# A minibinder at the surface of ACP phosphodiesterase

The target is ACP phosphodiesterase from Pseudomonadota: MNYLAHLFLSRESPEAMIGGLLGDFVKGAVGPQYSPAVRAGILLHRDIDRFTDAHPTVRASRALVSPPRRRFAGILVDVFYDHFLARRWAEFCPTPLAEFTEGVYGILWPRRASFPERLQRILPHMRADDWLGSYAELWAVDAALNGIARRFHRFPRAAAFAGGVQELERNYSELENQFRAFFPELQRHTESRRTGAARLSHNPAPKEAAPQIALDEK

The starting binder is: SDDDDDFTEEDKKFFKALLKAVEKDIEYLLKKAEKAGLKKTPESKVIKPIVFLYLKIKKFLDKH

Structure prediction before any mutation:
């Protein structure tokens, strides 16, 4: 799943959202520099990806990708599911997408100094170009995949990204039906995991004198 | 997936080389965009898909 899904599924608290964002930038054991609530959000991010990668519906979607692009099926299906979540947003959230994304940036931006350095550098662009909502349009998916192919054309297999939107167009209804079947199951799964995340966030508060890498800034 | 079981050493070498090039390109794109002060440029428009590519390849390689 992408940032829109992770942030939506982690929306119960600012710290959970921050953990949901950090999950791609923190590797291995989640160290003590993160508050219990941020740590729970990082672990939830990893669990979402594990549940998604193992899910038979997601595997069926990946199997629809043609043989020449099969090695990129995971990357492509993540982009396609991002498209469906953004396009079908009203089916999953009563808050309009633009209002949701504005709220997310309002939570993340004040705390950005505590993020890993690369994420601090990325976040201004994420906000300015609205990465969370940007794949709602098919032309944006097409532009993204063709841009990858052009920039890395010296790599023989990166040419497979060119025209990769054809994999989506060819199987649009089936991929959409698979996403619409899958995402409610993911939502239910994360809701059960949030009970565990909430218990972790009620553990003793992190030391205020410790390095504040977590986003619990005053 | 069943396809992960057929993942070759050539595939792994390809993804590792691509990851290194993508990471280098992210540094270039971020430096250029920082000089532009968040003005929209051809470079700022491609940062999202290039960062997504980086994160997905890295996650895939860490799995293997």
């Amino acid at each position: 799943m992408n940032y829109l899904a992770h942030l939506f599924l982690s929306r119960e608290s600012p710290e959970a959202m921050i953990g949901g964002l950090l999950g791609d930038f923190v590797k291995g054991a989640v160290g003590p520099q993160y508050s219990p609530a941020v740590r729970a959000g990082i672990l939830l991010h990893r669990d979402i990806d594990r549940f998604t990668d193992a899910h038979p519906t997601v595997r069926a979607s990946r199997a629809l990708v043609s043989p020449p692009r099969r090695r990129f099926a995971g990357i492509l299906v993540d982009v396609f599911y991002d498209h469906f979540l953004a396009r079908r947003w009203a089916e999953f959230c009563p808050t309009p997408l633009a209002e949701f994304t504005e709220g997310v940036y309002g939570i993340l931006w004040p705390r950005r100094a505590s993020f890993p350095e690369r994420l601090q550098r990325i976040l201004p662009h994420m906000r300015a170009d609205d990465w969370l909502g940007s794949y709602a349009e098919l032309w944006a998916v097409d532009a993204a995949l063709n841009g990858i192919a052009r920039r890395f054309h010296r790599f023989p297999r990166a040419a497979a990204f060119a025209g990769g939107v054809q994999e989506l167009e060819r199987n649009y209804s089936e991929l959409e039906n698979q996403f619409r079947a899958f995402f409610p199951e993911l939502q239910r799964h994360t809701e059960s995991r949030r009970t565990g995340a909430a218990r972790l966030s009620h553990n003793p508060a992190p030391k205020e004198a410790a390095p504040q890498i977590a986003l619990d800034e005053k | 997936s069943d396809d992960d079981d057929d993942f070759t050493e050539e595939d792994k070498k390809f993804f590792k080389a691509l990851l290194k090039a993508v990471e280098k390109d992210i540094e270039y794109l971020l430096k250029k965009a920082e000089k532009a002060g968040l003005k929209k440029t051809p470079e700022s428009k491609v940062i999202k898909p290039i960062v997504f590519l980086y994160l997905k390849i890295k996650k895939f390689l860490d799995k293997h």

All structures and binding changes here are computed rather than measured, and reflect how a model judges each mutant's interface.

## The arginines and the middle of helix 3

The first mutant combines E27Q and V51G. Binder E27, on helix 2, forms salt bridges with target R118 and R121, while V51, on helix 3, rests against target I122 and W131. This form of the binder is predicted to grip the target less tightly than its parent, the best design so far, which is kept. Q27 only grazes R121, and G51 has no steady partner. Lost charge pairing, lost packing and glycine's tendency to loosen helices could each contribute.

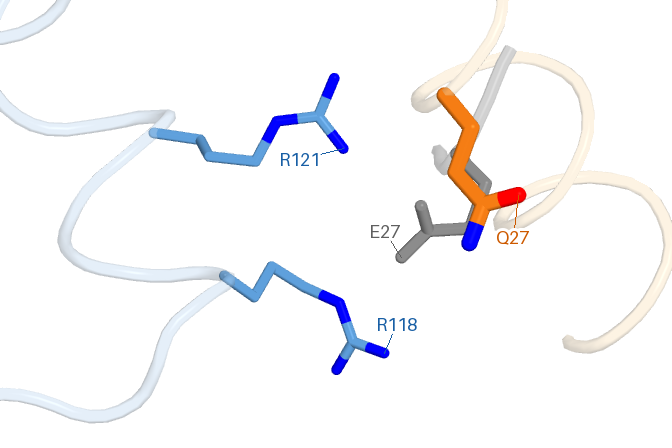
E27Q beside target R118 and R121, with the old side chain gray, the new one orange and target residues blue. Here and below, any dashes link polar atoms that lie close in one sampled model; the discussion ignores those that don't recur across predictions.

F14E and F52K replace two binder rings: F14, on helix 2, lies against target F72, F155 and R157, and F52, on helix 3, against target N2, Y3, W131 and Y135. The calculations indicate that the pair disfavors complex formation, so it is dropped. E14 forms a salt bridge with R157, and K52 with target D82, but these apparently cannot repay the lost aromatic packing.

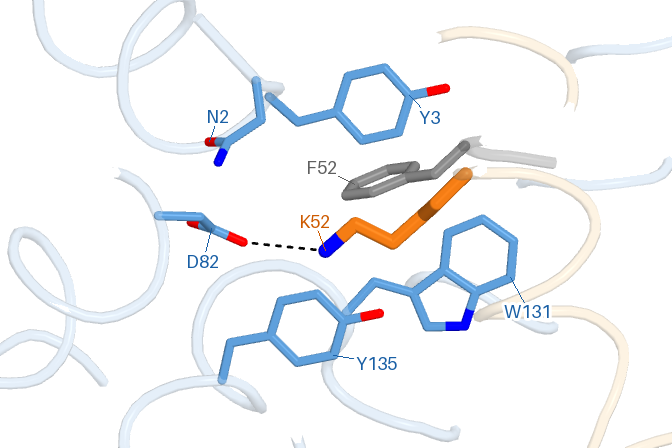
F52K among target N2, Y3, D82, W131 and Y135.

D11E and E23L alter binder helix 2, where D11 pairs with target R71 and R157, and E23 with target R118. In this mutant, the modelled bond with the target is weaker than in the parent, which stays. E11 holds only R71, L23 scarcely reaches R118, and binder Y54 loses its hydrogen bond to R118. The arginines probably need acids of suitable reach.

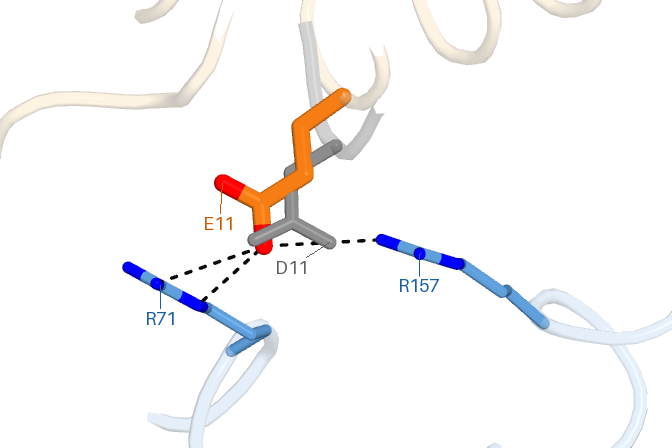
D11E beside target R71 and R157.

L55E changes a leucine on binder helix 3 that touches target Y3, D24 and F25. The L55E form is predicted to grip the target more tightly, and it becomes the parent. E55 stays against Y3 and adds a hydrogen bond to it. That bond, which leucine's side chain cannot make, seems to outweigh the nearby like charge of D24, although contacts along helix 2 also rearrange.

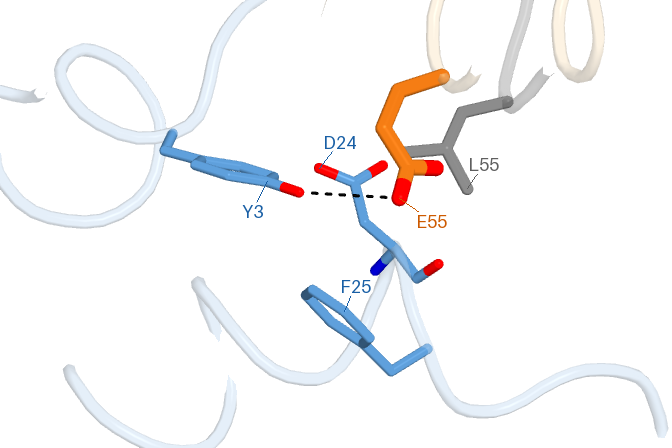
L55E beside target Y3, D24 and F25.

## The phenylalanine patch and target W131

The next mutant carries F14Y and K48S. Binder F14 now lies among target F152, F155, R157, A158 and F161, while K48, on helix 3, touches target W131 and hydrogen-bonds to S134. The calculations find the swaps roughly neutral toward complex formation, and neither is kept. Y14 trades some packing for hydrogen bonds to the backbone of F155 and R157, perhaps an even exchange. S48 preserves the lysine's contacts.

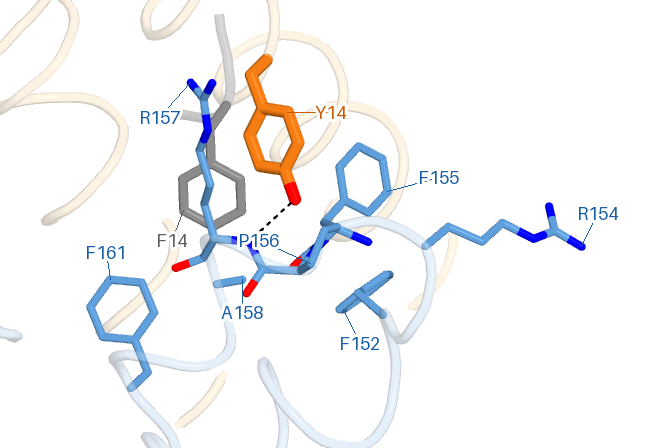
F14Y near target F152, F155, R157, A158 and F161.

A17Y and L18S are neighbors on binder helix 2. A17 only brushes target F152 and F155, whereas L18 nestles against target I148, F152 and F161. The computed bond is weaker in this mutant, so the parent stands. Y17 settles against F152 and F155, but S18 retains only F152. A small polar side chain probably fills this oily site too poorly for the added ring to compensate.

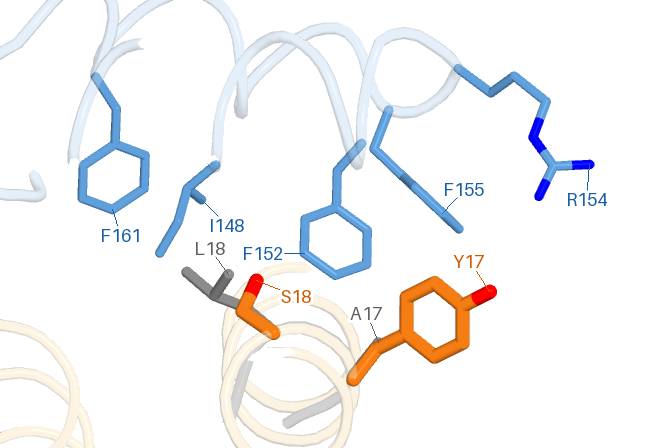
A17Y and L18S near target I148, F152, F155 and F161.

I47L and V51A fall on binder helix 3, where I47 touches target H125 and W131, and V51 touches I122 and W131. This form is expected to grip about as tightly as the parent and is not adopted. L47 keeps the same partners, A51 keeps only W131, and the binder shifts on the target. Valine's full bulk appears dispensable here.

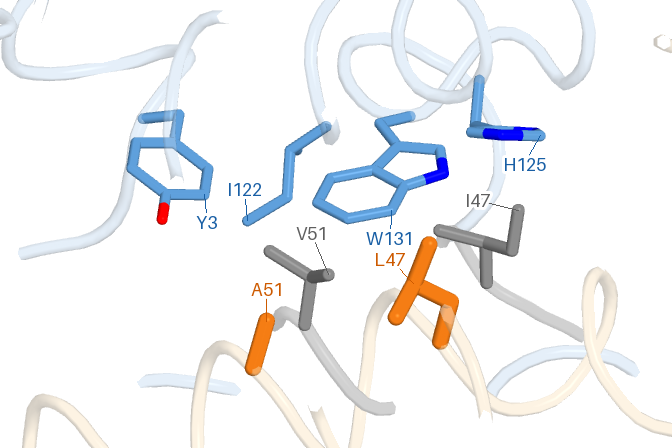
I47L and V51A with target Y3, I122, H125 and W131.

I47L then comes alone, again replacing the binder isoleucine beside target H125 and W131. The calculations indicate that it is about neutral toward complex formation, leaving the parent unchanged. Leucine meets the same rings, which suggests that they are indifferent to where this side chain branches.

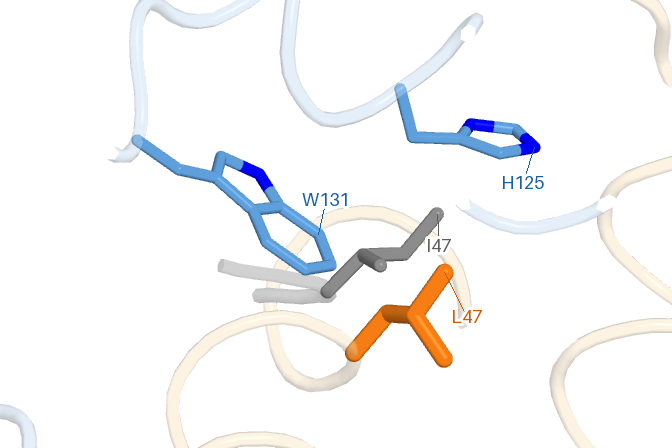
I47L beside target H125 and W131.

## The binding faces of helices 2 and 3

L30V shortens a residue of binder helix 2 that leans on target R121, and L53F enlarges one on helix 3 that touches target A144 and L145. In this mutant, the predicted bond is weaker than in the parent, and both swaps are discarded. V30 still reaches R121, while F53 turns to target I148, F152 and F161. The contacts do not clearly explain the loss; crowding by the ring or valine's poorer fit to a helix may matter.

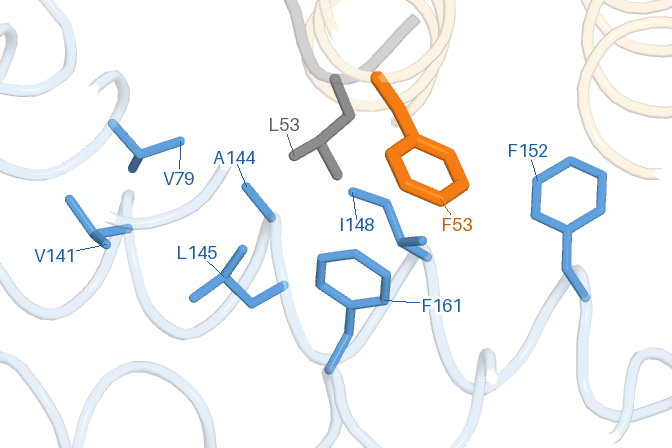
L53F among target A144, L145, I148, F152 and F161.

F14H replaces the binder ring that lies against target F152, F155, R157, A158 and F161. The F14H form is modelled as gripping about as tightly as the parent, which is retained. H14 touches and hydrogen-bonds to R157, while binder L18 picks up F155 and A158. The polar contact and this repacking may offset what the phenylalanine supplied.

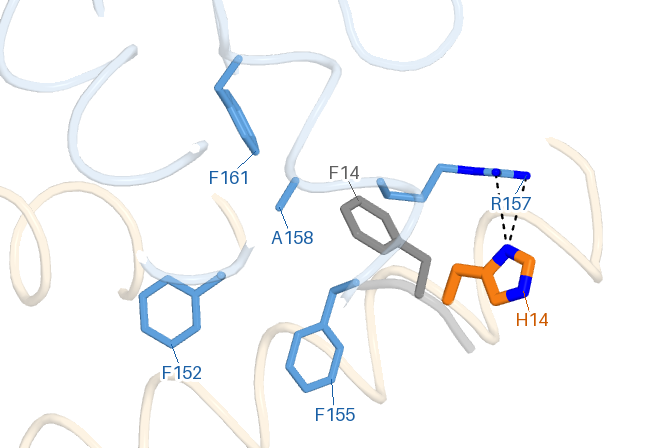
F14H near target F152, F155, R157, A158 and F161.

K31R changes a lysine on binder helix 2 that hardly reaches target R121. By calculation, the swap is essentially neutral toward complex formation, and it is not carried forward. R31 sits near the like charge of R121, and target R118 exchanges binder E23 for E55 as its salt-bridge partner. Position 31 seems peripheral enough to accept either base.

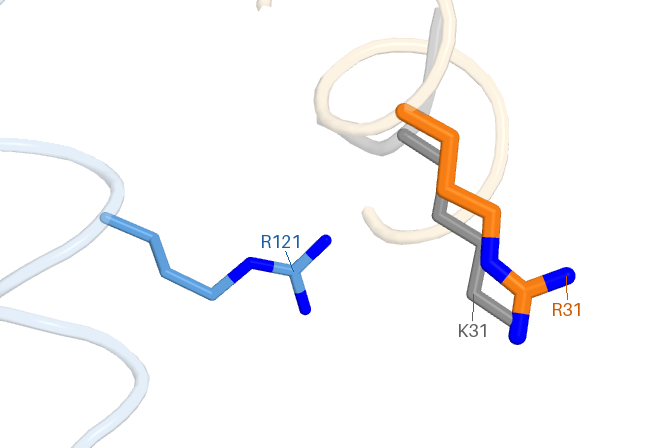
K31R beside target R121.

E27L and V51A replace the binder glutamate paired with target R121 and the valine against target I122 and W131. The computed bond in this mutant is weaker than in the parent, which remains. L27 makes only glancing contact with R121, and A51 touches just W131. Since V51A is tolerated alongside I47L, and E27Q also occurs in a mutant predicted to be weaker, the missing charge at 27 is the likelier cause.

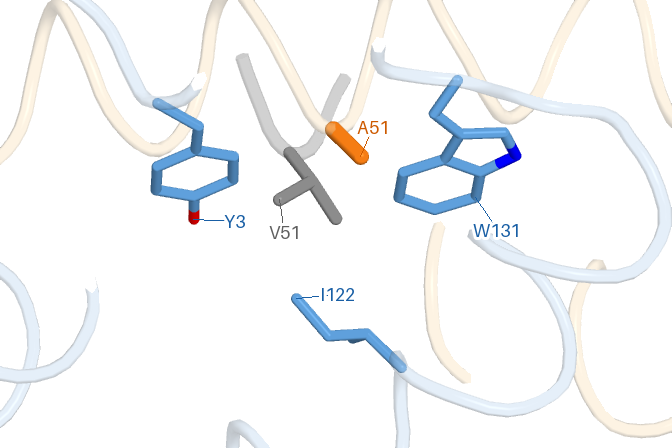
V51A near target Y3, I122 and W131.

F14M and L18K both face the target's phenylalanine patch, where binder F14 touches F152, F155, R157, A158 and F161, and binder L18 touches I148, F152 and F161. This form is predicted to grip far less tightly and is rejected. M14 keeps only F155, and K18 only F152. Given the tolerance for histidine at 14, a charge in the hydrophobic site at 18 is the main suspect, though neither swap is tested alone.

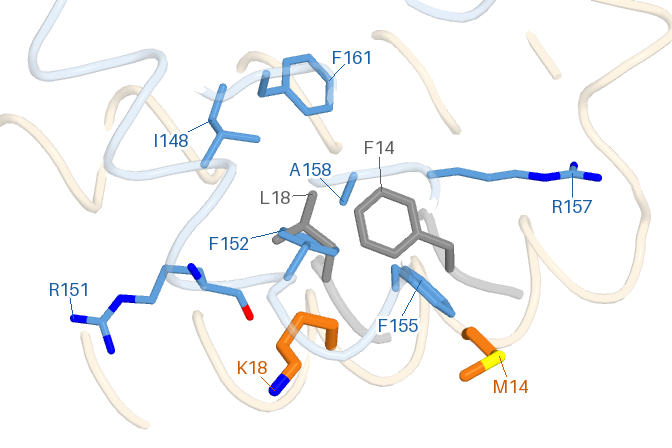
F14M and L18K near target I148, F152, F155, R157 and F161.

## The ends of helix 3 and the middle of helix 2

S44R and V46M lie near the start of binder helix 3, where S44 just skims target D129 and V46 has no lasting contact. The calculations indicate that the pair favors complex formation, and this mutant becomes the parent. R44 forms a salt bridge with D129, and M46 stretches across target G147, I148 and R151. Both longer side chains plausibly close gaps, but their contributions cannot be separated.

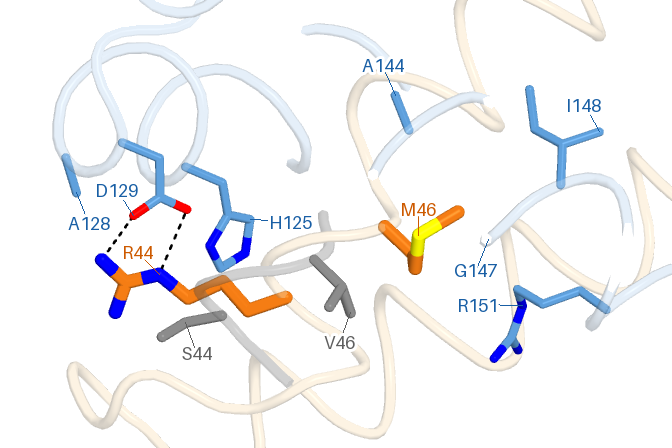
S44R and V46M near target D129, G147, I148 and R151.

L18F and F60I change the binder leucine now against target F152 and F155 and a phenylalanine late in helix 3 with no consistent target partner. In this mutant, the predicted bond is stronger than in the parent, and both swaps are kept. F18 adds target A158 and F161 to the leucine's contacts, and I60 meets target I75. Fuller occupation of the aromatic patch, the new aliphatic contact or both may be responsible.

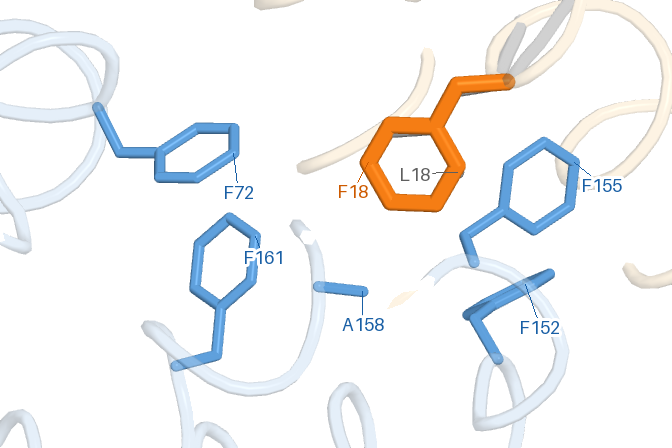
L18F among target F72, F152, F155, A158 and F161.

## The whole interface

The best design carries L18F, S44R, V46M, L55E and F60I. It has a confidently modelled interface and is predicted to bind far better than the starting binder.

Its sequence is: SDDDDDFTEEDKKFFKAFLKAVEKDIEYLLKKAEKAGLKKTPERKMIKPIVFLYEKIKKILDKH

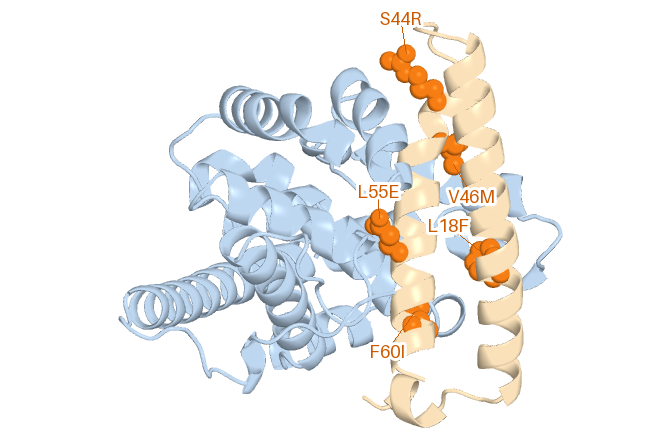
The final complex, with the target pale blue, the binder pale orange and side chains that differ from the start as orange spheres.

The predictions favor a large hydrophobic side chain at binder position 18, against target F152, F155 and F161. Along helix 3 they favor methionine at 46, phenylalanine at 52, leucine at 53 and isoleucine at 60, although all these preferences rest on paired swaps. Binder 14 accepts tyrosine or histidine, and 47, 48 and 51 allow some latitude.

Around this core, the predictions favor acids at binder 11, 23 and 27 facing target arginines, arginine at 44 facing target D129, and glutamate at 55 hydrogen-bonded to target Y3, the only gain traced to a single swap. They disfavor mutants that put serine or lysine at 18, charge both 14 and 52, combine valine at 30 with phenylalanine at 53, or strip the acids from opposite target R118 and R121.